The target is an AsnC/Lrp ligand binding domain-containing transcription regulator from Candidatus Heimdallarchaeota archaeon LC_3. The site lies mostly on its beta strands, with neighbouring loops and a little of a helix.

Target sequence: MSAGAFVLINSEVGKEQEILVKLRDIPHVVESFAVYGVYDLVIRLEADDLDTLKSVISKNIRTVEFIEKTFTMIIES

The binder is a 123-residue nanobody that starts as: EVQLVESGGGLVQPGGSLRLSCAASGFTYDNYIDSWVRQAPGKGLEWIGVIFPGGLIFYNPSLKSLVTISRDNSKNTLYLQMNSLRAEDTATYYCARVDLEESEVVDPSELIWGQGTTVTVSS

This is the structural model for those sequences.
């Protein structure tokens, strides 16, 4: 009875580290890394249920300053 | 046209090793998230690991010591190396792929799945 997701993030140029610092403080974020390619950052989330996971993504992650767009992949578990 | 085909499954003794392959075809670009997932008989799906376009790999923490994922872009093939296999690793193993082109949210029903390859760990 757990839920997981990956969120890929595009940021304003040069703001990647500022975003990473903020993301580390958000509940349910368990890993975060800078990547290269179409997206700039990837984070992995875990929560007890899907509703909690979706709430964190919409309320705590997508609202971080300098984030320009996100892509969310829900993990089967 | 697009297709994922797993191979390399079979019968192996406890403690053995096995390498699974997932050959991809029909895809136009190399901007994908690839994953390995397994399903034991009578159980739900269990993700094994995910590999991102830049080569970063995330493993299910409960399986991390048993598996290694790699990808050969020149062959468009994803691999799963499994070691020290146990009877509980008996499952059908699937690869899955998602294209990063469009969707803002993707769940498992939106992935492209292979047909699966069965691994049986038994004496």
């Amino acid at each position: 009875m757990s839920a997981g997701a990956f969120v890929l993030i595009n940021s304003e140029v040069g703001k990647e580290q500022e975003i990473l610092v903020k993301l580390r403080d958000i509940p349910h974020v368990v890993e975060s890394f800078a990547v290269y390619g179409v997206y700039d950052l990837v984070i992995r989330l875990e929560a007890d249920d899907l509703d909690t996971l979706k709430s964190v993504i919409s309320k705590n992650i997508r609202t971080v300053e300098f984030i320009e767009k996100t892509f969310t992949m829900i993990i089967e578990s | 046209e697009v297709q994922l085909v797993e191979s390399g499954g079979g019968l192996v003794q406890p403690g053995g090793s096995l390498r699974l392959s997932c050959a991809a075809s029909g895809f136009t670009y190399d901007n994908y998230i690839d994953s390995w997932v397994r399903q034991a008989p009578g159980k739900g799906l269990e993700w094994i690991g995910v590999i991102f376009p830049g080569g970063l790999i995330f493993y299910n923490p409960s399986l991390k010591s048993l598996v290694t994922i790699s990808r050969d872009n020149s062959k468009n093939t994803l691999y799963l190396q499994m070691n020290s296999l146990r009877a509980e690793d008996t499952a059908t193993y699937y690869c899955a792929r998602v294209d990063l082109e469009e969707s803002e949210v993707v769940d498992p029903s939106e992935l492209i799945w292979g047909q699966g390859t069965t691994v049986t760990v038994s004496s």

Numbering runs sequentially along each chain and follows no antibody scheme. All structures and outcomes here are computed predictions, and none has been confirmed by experiment. Each mutant changes the incumbent, the best binder so far.

## Mutant 1: L100P

Q: L100 in CDR3 rests against target L8, Y39 and F71. What does L100P do?

A: Predicted affinity rises, and the change is kept. Proline gives up target L8 but retains Y39 and F71. Binder V50 replaces L111 against target M73, and binder V98 reaches target F71, so the stiffer loop may seat its neighbours better.

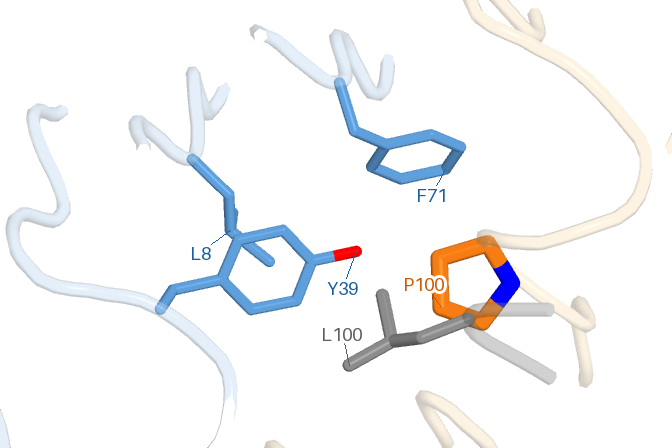
L100P beside target L8, Y39 and F71, with the old side chain gray, the new one orange and target residues blue. Only one of the repeated predictions is pictured each time, with dashes for its possible hydrogen bonds; the description keeps to bonds found in a majority of the models.

## Mutant 2: I33Q and F52T

Q: I33 in CDR1 touches target F71 and M73, while F52 in CDR2 touches target F6, L8 and V42. How do I33Q and F52T fare together?

A: The predicted loss is large. The complex cannot be modelled with confidence, so there are no contacts to read. Polar side chains probably suit this greasy surface poorly, though neither change is tested alone.

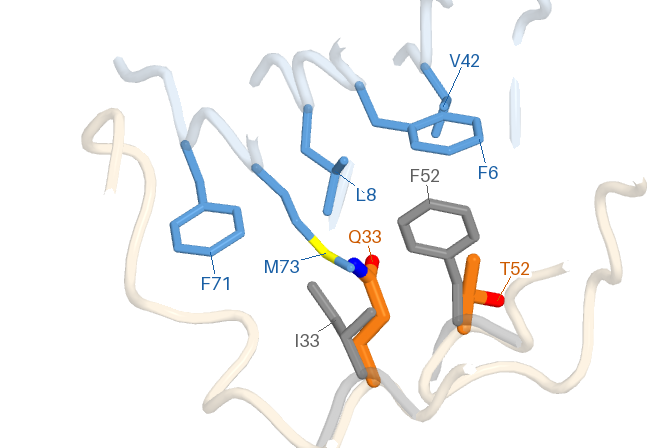
I33Q and F52T laid onto the incumbent's pose, near target F6, L8, V42, F71 and M73.

## Mutant 3: P108V

Q: P108 in CDR3 leans on target I74. What follows from P108V?

A: It is predicted to be harmful. Valine only grazes target I74 and I75, perhaps sacrificing proline's rigidity without adding useful packing.

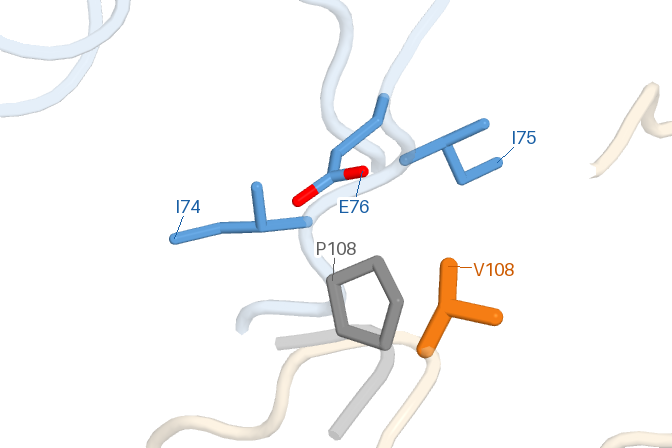
P108V near target I74, I75 and E76.

## Mutant 4: D107T and P108L

Q: CDR3 residues D107 and P108 both contact target I74. What about D107T with P108L?

A: The pair brings a predicted gain and joins the incumbent. T107 hardly reaches target I74, but L108 forms a backbone hydrogen bond with it and packs against target I75. Binder L111 also regains target M73. Leucine may supply both the backbone NH that proline lacks and the reach that valine lacks, although D107T could contribute.

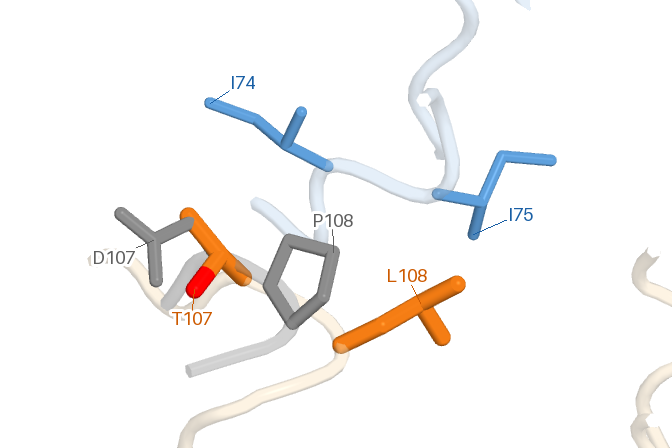
D107T and P108L beside target I74 and I75.

## Mutant 5: F58H

Q: F58 in CDR2 lies against target F6, E31, F33, V42 and R44. How does F58H compare?

A: Predicted affinity falls. Histidine hydrogen-bonds to target E31 and R44 but loses V42. The new bonds probably do not repay the cost of placing a polar ring against target F6 and F33.

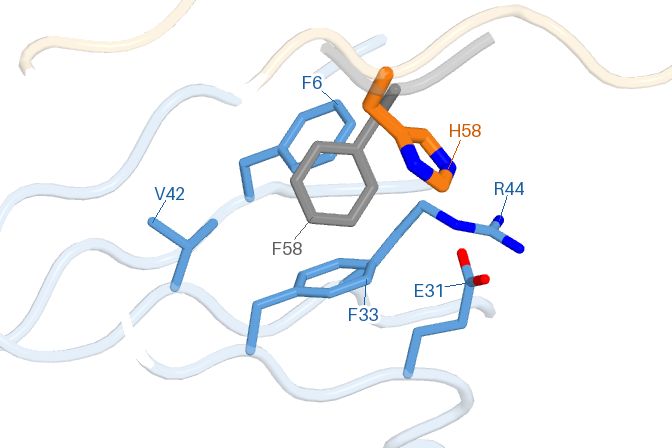
F58H among target F6, E31, F33, V42 and R44.

## Mutant 6: E104Y

Q: E104 in CDR3 makes a salt bridge with target R62 and a backbone hydrogen bond with target T72. What does E104Y bring?

A: It brings a predicted loss. The backbone bond survives, but the salt bridge disappears and binder N31 leaves target V38. The missing charge is the likely cause.

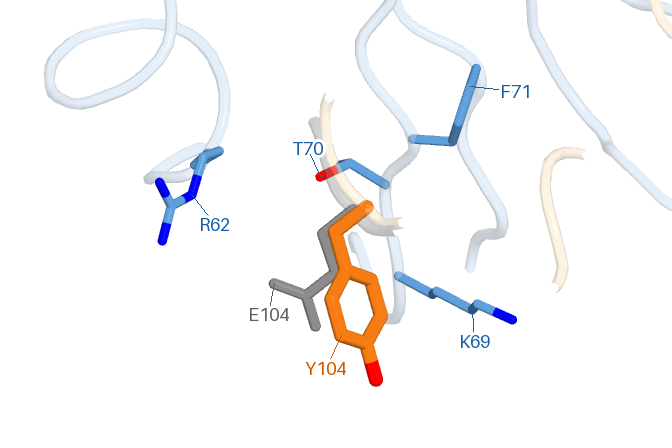
E104Y near target R62, K69, T70 and F71.

## Mutant 7: V106G

Q: V106 in CDR3 touches target F71 and M73, and its backbone pairs with target T72 and I74. What happens with V106G?

A: Predicted affinity falls sharply. The backbone bonds remain, but the side-chain packing goes, and binder V50, V105 and L111 lose contacts too. Glycine probably leaves a gap and loosens this strand-like stretch.

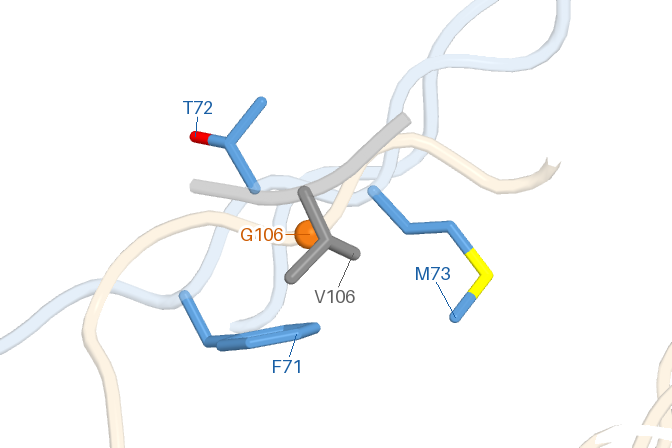
V106G beside target F71, T72 and M73.

## Mutant 8: I33G

Q: Binder I33 now sits against target L8, F71 and M73. Where does I33G lead?

A: It is predicted to be very harmful. Glycine holds no lasting contact, binder P100 loses target Y39 and F71, and binder V50 loses target M73, though binder V105 gains target I74. I33 appears to anchor a hydrophobic cluster.

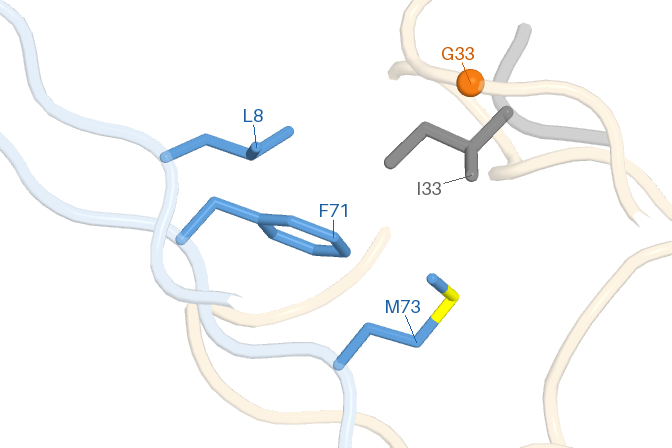
I33G facing target L8, F71 and M73.

## Mutant 9: V106Y and L108D

Q: Binder V106 and L108 both pair with the target's backbone, the first packing against target F71 and M73, the second against I75. How do V106Y and L108D fare?

A: They give a large predicted loss, and no reliable binding arrangement emerges. Tyrosine may be too bulky, aspartate may be unwelcome beside target I75, or both.

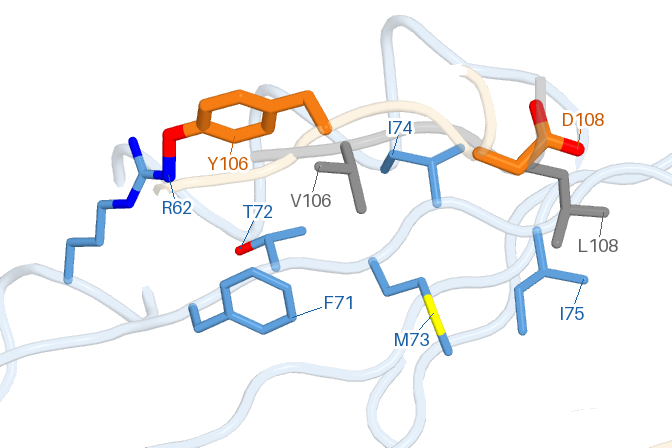
V106Y and L108D near target R62 and the stretch from F71 to I75.

## Mutant 10: F52Y and P100V

Q: Binder F52 contacts target F6, L8 and V42, and binder P100 contacts target Y39 and F71. What comes of F52Y with P100V?

A: Predicted affinity falls steeply. V100 keeps proline's partners, while Y52 trades target F6 and V42 for V35. Binder L56 loses target V35, and binder E101 loses its salt bridge to target K69. The hydroxyl may displace the ring, and valine may relax CDR3, but these effects cannot be separated.

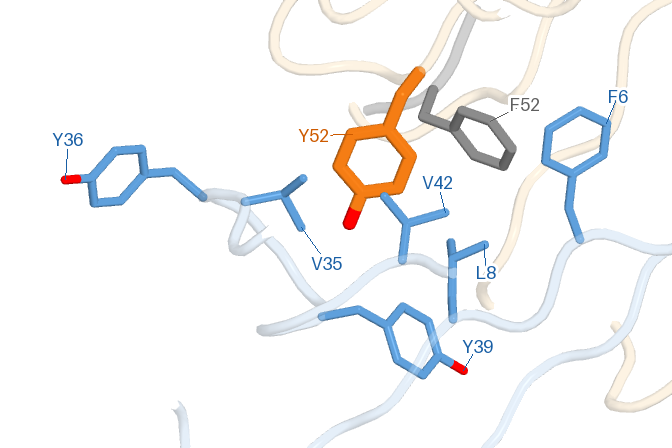
F52Y among target F6, L8, V35 and V42.

## Mutant 11: F52L and T107I

Q: Binder F52 still meets target F6, L8 and V42, while binder T107 just brushes target I74. What do F52L and T107I do?

A: Together they are predicted to be helpful, and both carry forward. L52 retains target L8 and V42, and I107 packs against target I74. Binder V98 replaces V50 at target M73, while binder L56 and F58 shed some contact. A better hydrophobic fit at either position could explain the gain.

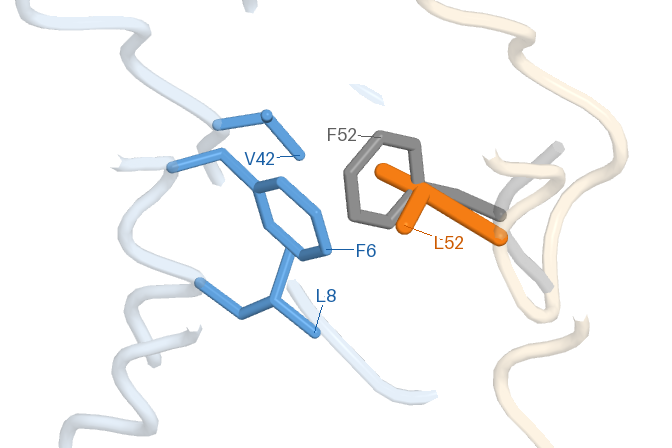
F52L beside target F6, L8 and V42.

## Mutant 12: D99N

Q: D99 in CDR3 has no persistent contact with the target. Does D99N matter?

A: It is predicted to be harmless, with no clear gain, so the incumbent stays. Asparagine also makes no stable contact, and binder V50 slips off target F6. The charge here seems dispensable.

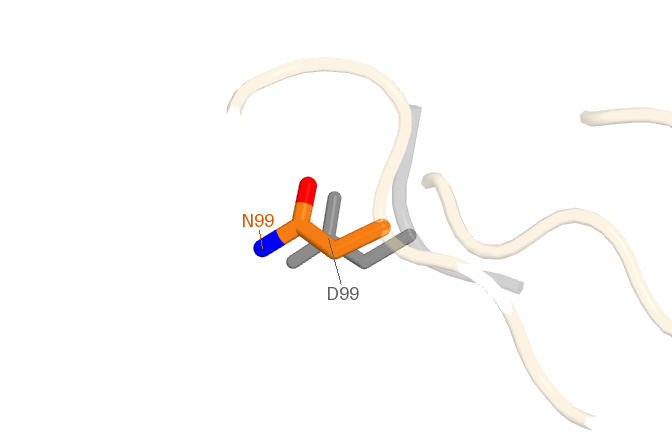
D99N, with no target residue close enough to draw.

## Mutant 13: L52F and V106A

Q: Binder L52 touches target L8 and V42, and the side chain of binder V106 touches target F71. What about L52F with V106A?

A: The result is a predicted loss. F52 contacts target F6 and L8. A106 keeps target F71 and the backbone bonds, but binder V105 loses target T72. Alanine's weaker preference for strands may matter, as may the returning ring.

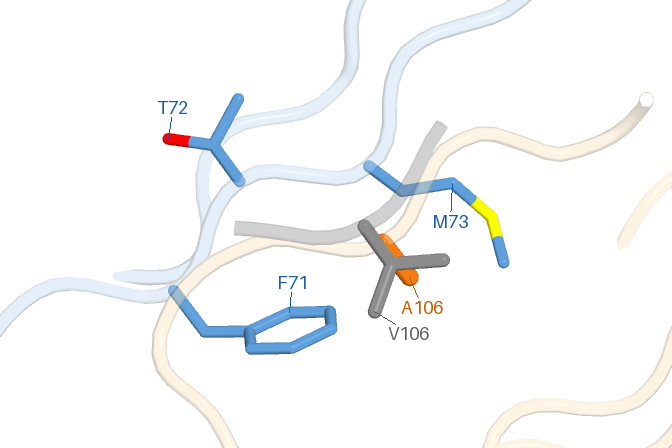
V106A next to target F71, T72 and M73.

## Mutant 14: E101D

Q: E101 in CDR3 forms a salt bridge with target K69. How does E101D compare?

A: Predicted affinity holds about level, and the incumbent remains. Aspartate makes the same bridge, suggesting that either length of acid can serve.

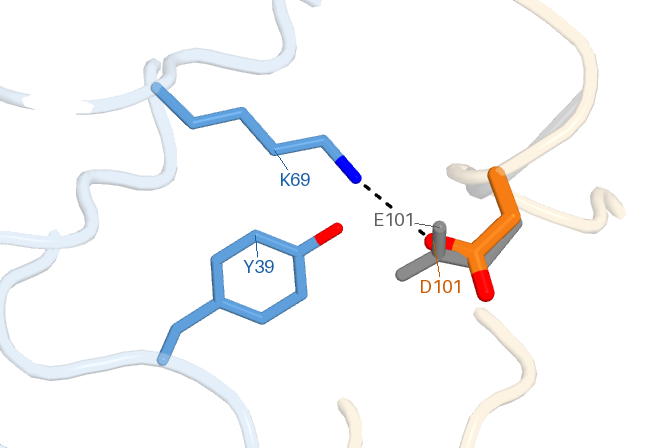
E101D near target Y39 and K69.

## Mutant 15: L52Y

Q: Binder L52 rests on target L8 and V42. What does L52Y do alone?

A: It is predicted to be harmful. Tyrosine touches target F6 and L8 but misses V42. This nonpolar patch probably fits leucine better than a larger ring with a polar tip.

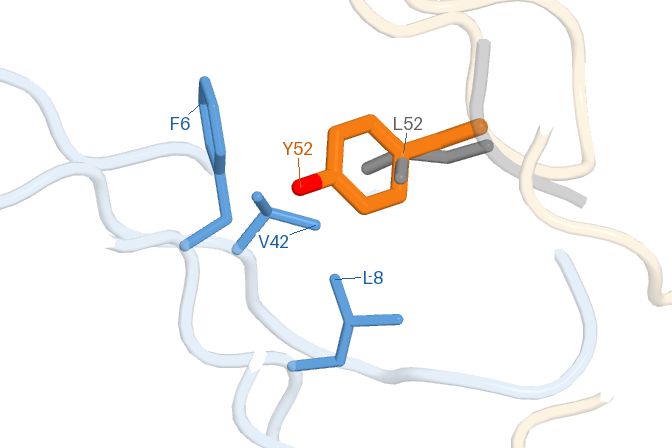
L52Y facing target F6, L8 and V42.

## Mutant 16: S103F and V106S

Q: In CDR3, S103 skims target F71 and V106 packs against it. What follows from S103F with V106S?

A: Predicted affinity falls. F103 still only skims target F71, while S106 touches target F71 and M73 and keeps its backbone bonds. Binder V98 loses target M73. The contacts do not clearly explain the result, though serine's polarity may be costly here.

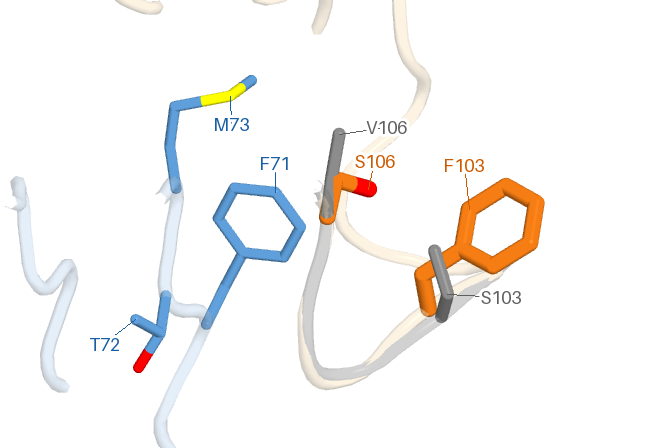
S103F and V106S beside target F71, T72 and M73.

## Mutant 17: F58I

Q: Binder F58 now contacts target F6, F33 and V42. How does F58I fare?

A: There is a predicted gain, and this mutant becomes the incumbent. Isoleucine keeps target F6 and F33. Framework W47 gains target R44 and E76, binder V50 replaces V98 at target M73, and binder L52 loses target L8. A smaller side chain that stays nonpolar may let the framework settle closer.

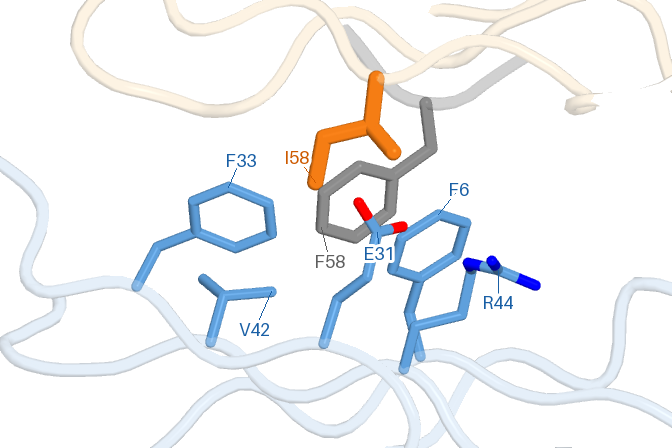
F58I among target F6, E31, F33, V42 and R44.

## The resulting design

Mutant 17 is the best overall. It carries F52L, F58I, L100P, D107I and P108L, and its confidently modelled interface is predicted to be far better than the starting one.

Final sequence: EVQLVESGGGLVQPGGSLRLSCAASGFTYDNYIDSWVRQAPGKGLEWIGVILPGGLIIYNPSLKSLVTISRDNSKNTLYLQMNSLRAEDTATYYCARVDPEESEVVILSELIWGQGTTVTVSS

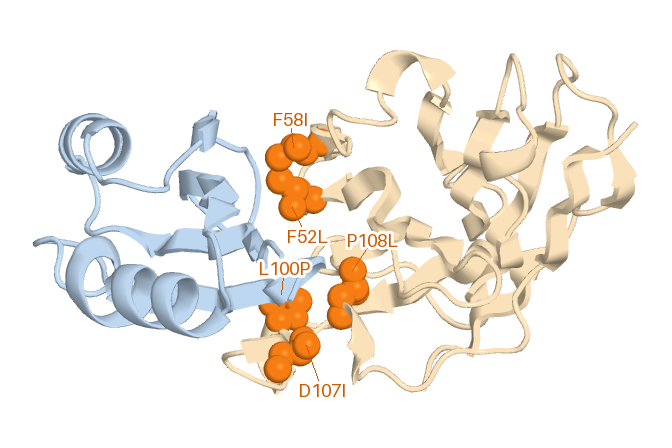
The final complex, with the target pale blue, the binder pale orange and side chains that differ from the start as orange spheres.

## What this target wants

The predictions favor nonpolar, mostly aliphatic side chains over the target's strands. Binder I33 covers target L8, F71 and M73, with P100 alongside on target Y39 and F71. In CDR2, leucine is preferred to tyrosine at 52, and isoleucine to phenylalanine or histidine at 58.

They also favor a CDR3 that pairs its backbone with target T72 and I74 while V106, I107 and L108 add hydrophobic packing. Acidic residues suit the flanks: glutamate at binder 104 for target R62, and either glutamate or aspartate at binder 101 for target K69.

The clearest things to avoid in the binder are glycine at 33 or 106, polar rings at 52 or 58, and trading the acid at 104 for tyrosine. Polar residues at 33, 106 and 108 also look unfavorable, though that evidence comes only from paired changes. In these models, hydrogen bonds alone do not make up for lost hydrophobic packing.